# Substitutions in a minibinder against a GIY-YIG domain protein

The target, a GIY-YIG catalytic domain-containing protein from Bacillota: MSGMNMEIINLLKQNAFYPLINKEIDLPDKQGLYLICINKIEVLPEAMENLTYTYFEGKAVIYLGISGSRGLRKRDYNNHFHGTARVSTLRKSLGVLFGYEKVQSLKDQGTSNFKFITEYEKALTEWMLNNLIMYYYATDEDVENIETELISYFNPPLNLSKNKSEVNKEFRRKLSKLRCTL

The starting 66-residue minibinder: MIFDDNMSFPERVQLMKAAFEIAKNSGGADPQQLRRLFDYLFEQLTDFQIERRRSRRSRRERRAAQ

Structure prediction before any mutation:
């Protein structure tokens, strides 16, 4: 772990955003990276209860994301917490693990893209707002060069494509299939 | 302990938000103290969700055992 990455980890500790009480405008609308965390794994989908977690500030890390020039608030926060599974891999993962029913709009037919039935999208939004904590680091610099190192460090169960850890590998394989099956 | 046993989950959320706003507006709490208060209250909401989930599992297991 490089000294720059440890410095970023320390800055993440200082930047907690709690969707339940903080206002969206309190997030900077800048490039950056973020951790999605939960204080107790028992509220996660049942398939996630037996996984191995890295803890950050006493909370289980379930997802690491980066935000490019379109910003932490408008692009990433809004898509994850107020969008649908169509625009959020995090929502896709959580919803299939909760067993939510998928639907496709007409423009998505013939692809693997989907969202959940509207009632389940609303329930997922409420669950995420009530249970998740976002730690963030905003910067004017490109964050893609450190993403893989931080995914290796945190090993979040919901990061699939850039996660090479043997820990939780079978879960990630199963989750990938669940997301691809219509 | 600000929650009683009869409060629904939405009522608990509203009471937690109100308690946090009162503490924030008190003028005496620093940011670290507010963060600790929120973490404490948030954990109480999490514990309530876990207890409800355990109750549902117990009902499912009793039915499956019949």
């Amino acid at each position: 772990m490089s000294g720059m990455n440890m410095e970023i980890i320390n800055l993440l500790k200082q930047n907690a955003f709690y969707p339940l009480i903080n206002k969206e405008i309190d997030l900077p609308d800048k490039q950056g990276l973020y951790l999605i965390c939960i204080n107790k794994i028992e509220v996660l989908p049942e398939a996630m209860e037996n996984l191995t977690y890295t803890y950050f500030e006493g909370k289980a890390v379930i997802y690491l994301g980066i935000s490019g020039s379109r910003g932490l608030r408008k692009r990433d926060y809004n898509n994850h917490f107020h969008g649908t599974a169509r625009v959020s891999t995090l929502r896709k993962s959580l919803g299939v693990l909760f067993g939510y029913e998928k639907v496709q709009s007409l423009k998505d037919q013939g692809t693997s893209n989907f969202k959940f039935i509207t009632e389940y999208e609303k329930a997922l939004t409420e669950w995420m707002l009530n249970n998740l904590i976002m730690y963030y680091y905003a910067t004017d610099e490109d964050v893609e060069n450190i993403e893989t190192e931080l995914i290796s460090y945190f090993n979040p169960p919901l990061n699939l494509s850039k996660n090479k850890s043997e820990v939780n590998k079978e879960f990630r394989r199963k989750l990938s299939k669940l997301r691809c099956t219509l | 302990m600000i929650f009683d046993d009869n409060m629904s989950f939405p009522e608990r959320v509203q009471l937690m938000k109100a308690a946090f706003e009162i503490a924030k507006n008190s003028g005496g709490a620093d940011p670290q103290q507010l963060r600790r208060l929120f973490d404490y209250l948030f954990e109480q909401l999490t514990d309530f969700q876990i207890e409800r989930r355990r109750s549902r599992r117990s009902r499912r297991e009793r039915r499956a055992a019949q």

The site on the target combines a hydrophobic loop patch (Tyr18, Leu20, Ile21), a largely polar region (Asn39, Lys40, Asn130, Asn131) and an acidic stretch (Glu42, Glu46, Glu49). The binder's second helix spans all three, while its first helix rests mainly on the hydrophobic patch. All structures and binding outcomes here are computed, not measured.

Each variant is built on the best design so far, called the reference, and compared with it. Substituted positions always belong to the binder.

1. The first variant has lysine in place of Phe9, tryptophan in place of Phe38 and tyrosine in place of Glu43. The original residues meet, respectively, target Asn130, target Tyr18 and Ile21, and target Lys40 through a salt bridge. The variant is predicted to bind far more weakly and is dropped. No reliable pose emerges, so crowding by the larger rings is only a guess.

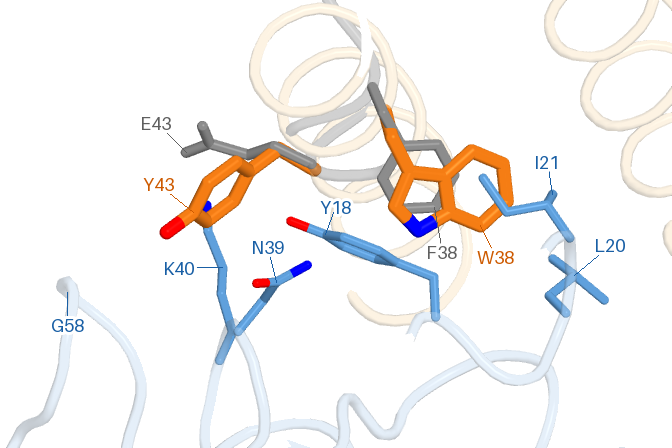
Tryptophan in place of Phe38 and tyrosine in place of Glu43 near target Tyr18, Ile21 and Lys40, with old side chains gray, new ones orange and target residues blue. Here and below, any dashes link polar atoms that lie close in one sampled model; the text goes by what most predictions agree on, which may be fewer bonds.

2. Glutamate goes in place of Gln33, a second-helix residue with no lasting target contact. Predicted binding is tighter, and this variant becomes the reference. Glu33 makes no lasting contact either, so the interface does not explain the gain; an effect of the added charge on the helix is one possibility.

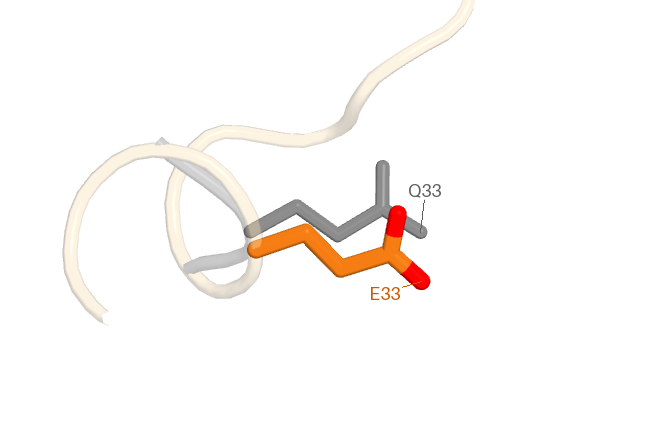
Glutamate in place of Gln33, with no target residue near enough to draw.

3. This variant puts phenylalanine in place of Arg35, asparagine in place of Thr46 and alanine in place of Arg57. Arg35 hydrogen-bonds to the backbone of target Lys13, Thr46 hydrogen-bonds to target Asn39, and Arg57 pairs with target Glu46 and Glu49. It is predicted to bind much more weakly, and the reference stands. Its placement is uncertain, but disturbing polar contacts all along the helix may be the cause.

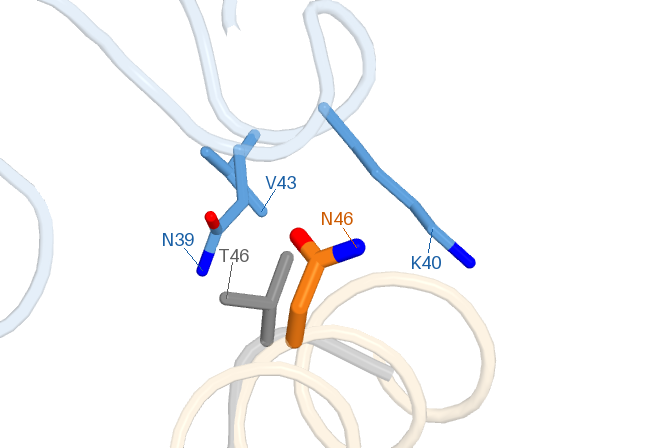
Asparagine in place of Thr46, overlaid on the reference pose beside target Asn39, Lys40 and Val43.

4. Next come tyrosine in place of Arg35, leucine in place of Phe42 and proline in place of Ile50. Arg35 reaches the target Lys13 backbone, Phe42 nestles among target residues including Leu20, Asn130 and Ile133, and Ile50 lies against target Lys40, Glu42 and Val43. Modelled binding is far weaker, so none is kept. There is no dependable pose to inspect, but proline is a natural suspect because it interrupts a helix's backbone hydrogen bonds.

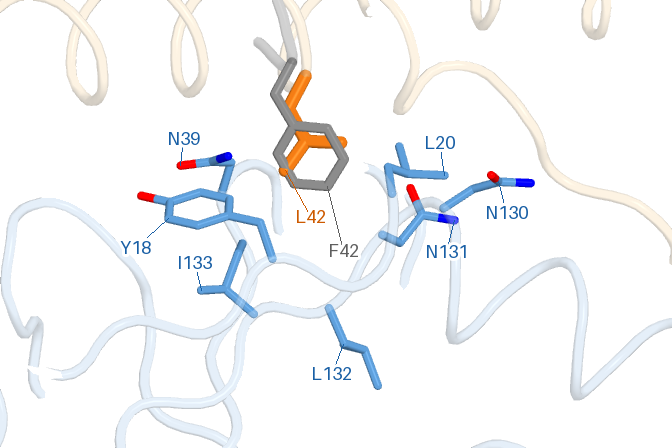
Leucine in place of Phe42 among target Leu20, Asn39, Asn130 and Ile133.

5. Here the binder takes isoleucine in place of Val13, glutamate in place of Phe38 and alanine in place of Arg53. Val13 and Phe38 touch the hydrophobic patch, while Arg53 bonds to the backbone of target Glu42 and Leu44 and pairs with target Glu46 and Glu49. The reference stays, as this variant is predicted to bind far more weakly. It cannot be placed with confidence. Pressing a charge against the hydrophobic patch is plausibly costly, though that effect is not isolated.

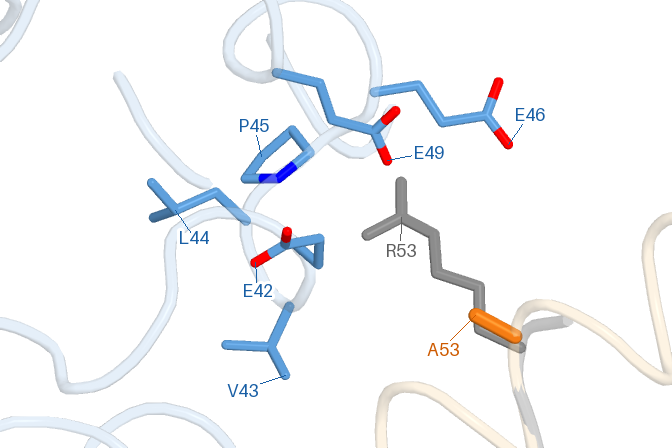
Alanine in place of Arg53, overlaid on the reference pose near target Glu42, Leu44, Glu46 and Glu49.

6. Aspartate in place of Glu43 shortens a salt-bridge partner of target Lys40, and valine in place of Arg53 changes a residue that reaches the acidic stretch. Predicted binding is about the same, and the reference is retained. Asp43 hydrogen-bonds to target Asn39 instead, while Val53 finds no steady partner. Either Arg53 matters less than its contacts suggest, or the new hydrogen bond offsets its loss.

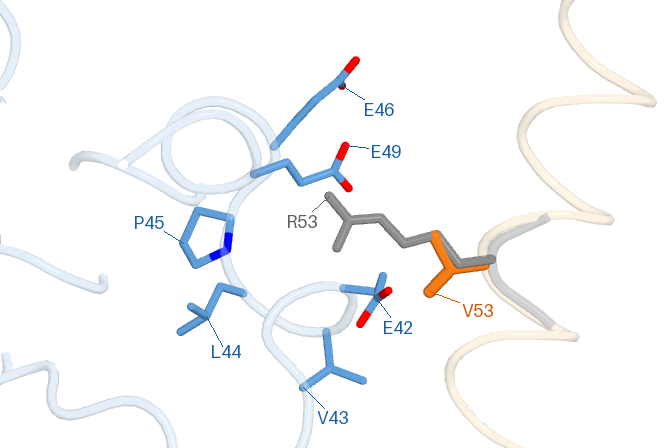
Valine in place of Arg53 near target Glu42, Leu44, Glu46 and Glu49.

7. This variant combines isoleucine in place of Arg35 with lysine in place of Arg53. Both arginines hydrogen-bond to the target backbone, and Arg53 also forms salt bridges. It is predicted to bind much more weakly and is set aside, with no trustworthy pose. Since position 53 tolerates valine in variant 6, suspicion leans toward position 35, where an isoleucine side chain cannot donate a hydrogen bond.

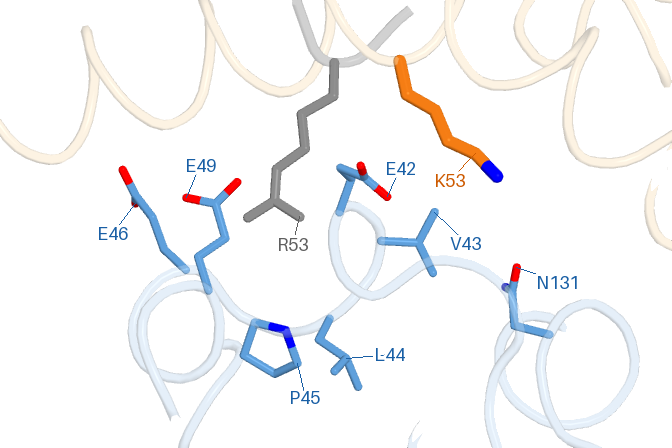
Lysine in place of Arg53 near target Glu42, Leu44, Glu46 and Glu49.

8. Tyrosine goes in place of Phe38, which rests on target Tyr18 and Ile21, and glutamate in place of Asp47, which pairs with target Lys40. The variant is predicted to bind more weakly and is not kept. Both new residues preserve those contacts, but binder Glu43 loses its salt bridge to target Lys40, and binder Thr46 its hydrogen bond to target Asn39. Even conservative additions of bulk may unsettle neighbouring interactions.

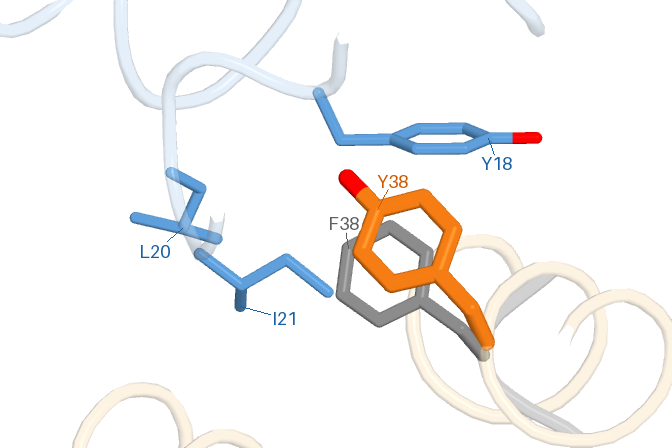
Tyrosine in place of Phe38 beside target Tyr18, Leu20 and Ile21.

9. The first helix receives leucine in place of Phe9, which leans on target Asn130, and lysine in place of Leu15, which has no regular target contact. This design is predicted to bind more tightly and takes over as the reference. Leu9 only grazes target Asn130, Lys15 stays off the interface, and binder Thr46 loses its packing against target Asn39. These contacts do not account for the improvement.

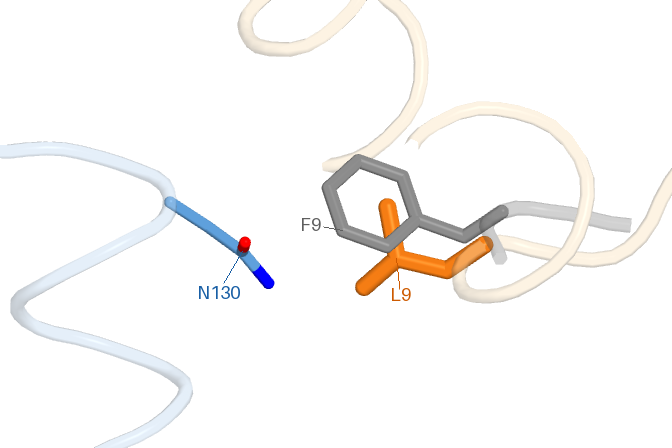
Leucine in place of Phe9 beside target Asn130.

10. Leucine in place of Asp39 changes a hydrogen-bond partner of target Tyr18, and glutamate in place of Arg53 reverses a charge paired with target Glu49. Far weaker binding is predicted, leaving the reference as it is. With the pose unresolved, the likely reasons are inferred: leucine cannot make that hydrogen bond, and the acidic stretch should repel glutamate.

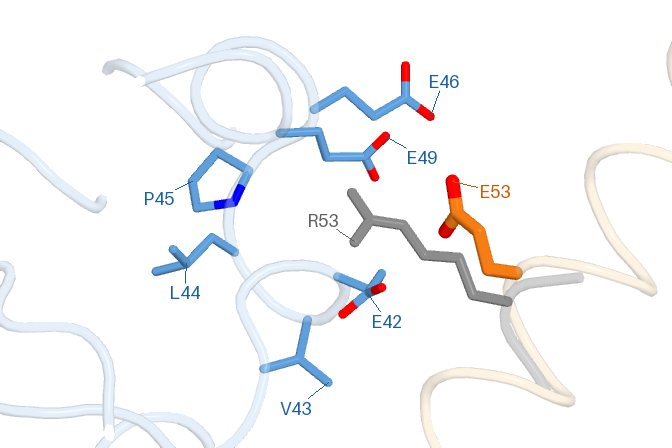
Glutamate in place of Arg53, overlaid on the reference pose near target Glu42, Glu46 and Glu49.

11. This variant has valine in place of Ile2, isoleucine in place of Met16 and glutamate in place of Arg52. Only Met16, on the first helix, steadily touches the target, at Leu20. It is predicted to bind more tightly, and all three substitutions carry forward. None of the new residues holds a target contact. However, binder Phe38 gains packing with target Leu20, binder Leu45 with target Asn130, and binder Thr46 with target Asn39, which binder Phe42 no longer touches. The second helix may be settling differently.

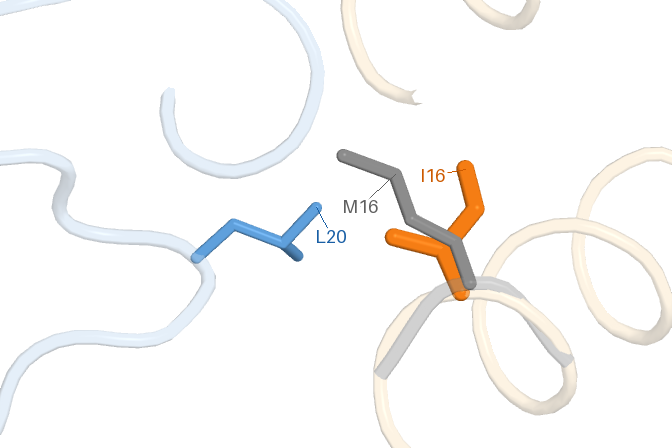
Isoleucine in place of Met16 near target Leu20.

12. The substitutions are methionine in place of Lys17, glutamine in place of Phe42 and histidine in place of Arg57. Lys17 lies on target Leu20, Phe42 spans the hydrophobic patch and target Asn130, Asn131 and Ile133, and Arg57 pairs with the acidic stretch. Computed binding is much weaker, and the variant is discarded. No convincing pose is found; losing the ring at position 42, the salt bridges at 57, or both could be responsible.

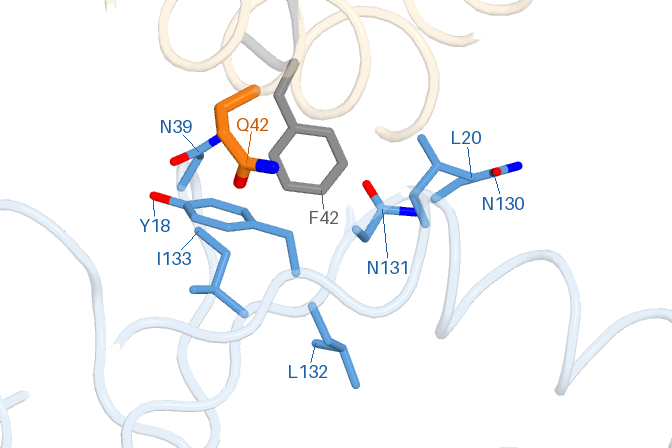
Glutamine in place of Phe42, overlaid on the reference pose among target Tyr18, Leu20, Asn130 and Ile133.

13. Methionine goes in place of Asp39 and arginine in place of Thr46, residues that hydrogen-bond to target Tyr18 and Asn39, respectively. The result is predicted to bind far more weakly, so the reference holds. Its binding geometry is uncertain. Methionine is a poor hydrogen-bond partner, and arginine may be too long and too positive to sit beside target Lys40.

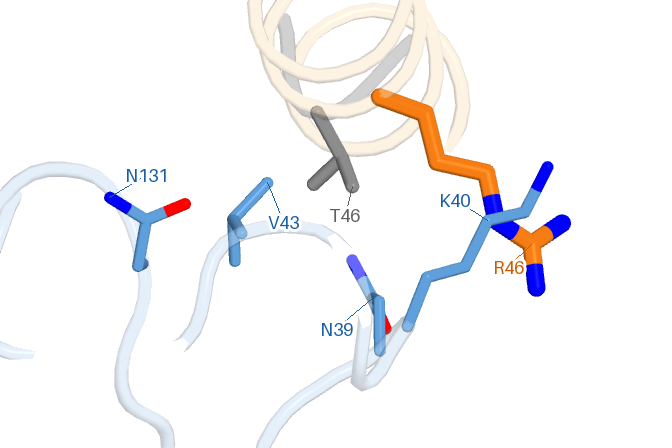
Arginine in place of Thr46, overlaid on the reference pose near target Asn39, Lys40 and Val43.

14. This variant carries valine in place of Leu45, which touches target Asn130, and histidine in place of Gln49, which hydrogen-bonds to target Asn131. Predicted binding weakens sharply, and neither is adopted. No pose is reliable, but valine suits helices less well than leucine, and histidine may not reproduce glutamine's hydrogen bond.

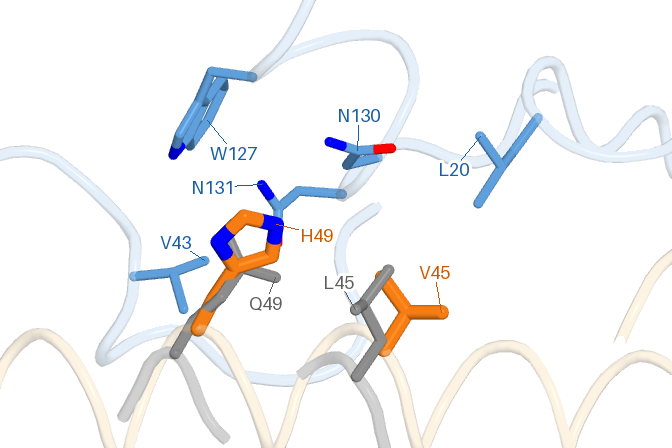
Histidine in place of Gln49 and valine in place of Leu45 near target Trp127, Asn130 and Asn131.

15. Histidine goes in place of Phe42, which contacts target Tyr18, Leu20, Asn130, Asn131 and Ile133, and asparagine in place of Glu43, which now only brushes target Asn39 and Lys40. The variant is predicted to bind more tightly and becomes the reference. His42 hydrogen-bonds to target Asn39 and the Asn130 backbone while still packing against target Asn131 and Ile133, and Asn43 rests on target Asn39. Binder Arg35 regains its bond to the target Lys13 backbone and binder Asp39 its salt bridge to target Lys59, though binder Leu45 leaves target Asn130. A flat ring with polar nitrogens probably suits these surroundings, but the two substitutions are not tested apart.

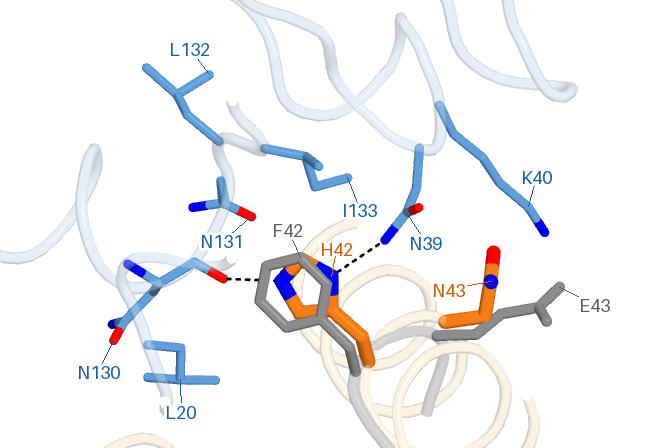
Histidine in place of Phe42 and asparagine in place of Glu43 among target Asn39, Lys40, Asn130 and Ile133.

The best design is variant 15, which accumulates Val2, Leu9, Lys15, Ile16, Glu33, His42, Asn43 and Glu52. It is predicted to bind far more tightly than the starting design, with a confidently modelled interface.

Its sequence: MVFDDNMSLPERVQKIKAAFEIAKNSGGADPQELRRLFDYLHNQLTDFQIEERRSRRSRRERRAAQ

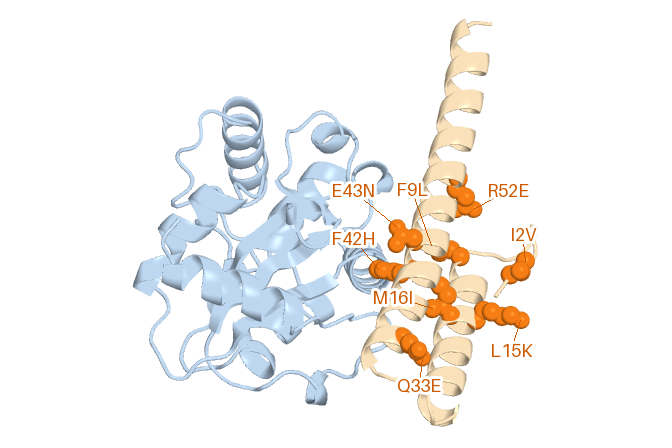
The final complex, with the target pale blue, the binder pale orange and side chains that differ from the start as orange spheres.

Against this target, the predictions favor an interface carried by the binder's second helix. Binder Phe38, helped by Lys17 and Phe20 from the first helix, covers the hydrophobic patch, while binder Arg35 and Asp39 make polar contacts at its edge. The polar region appears to suit a hydrogen-bonding ring at binder position 42, compact polar side chains at 43 and 46, aspartate at 47, glutamine at 49 and a hydrophobic residue at 50. Binder Arg53, Arg57 and Arg60 complement the acidic stretch, although Arg53 is replaceable in one setting. Positions off the interface can also help, as Glu33 shows.

The predictions disfavor variants with extra bulk or charge at binder position 38, hydrophobic replacements at 35 or 39, no ring at 42, replacement of Thr46 or of the Leu45 and Gln49 pair, an acid at 53, or proline within the helix. Each of these comes with other substitutions, so they are cautions rather than isolated effects.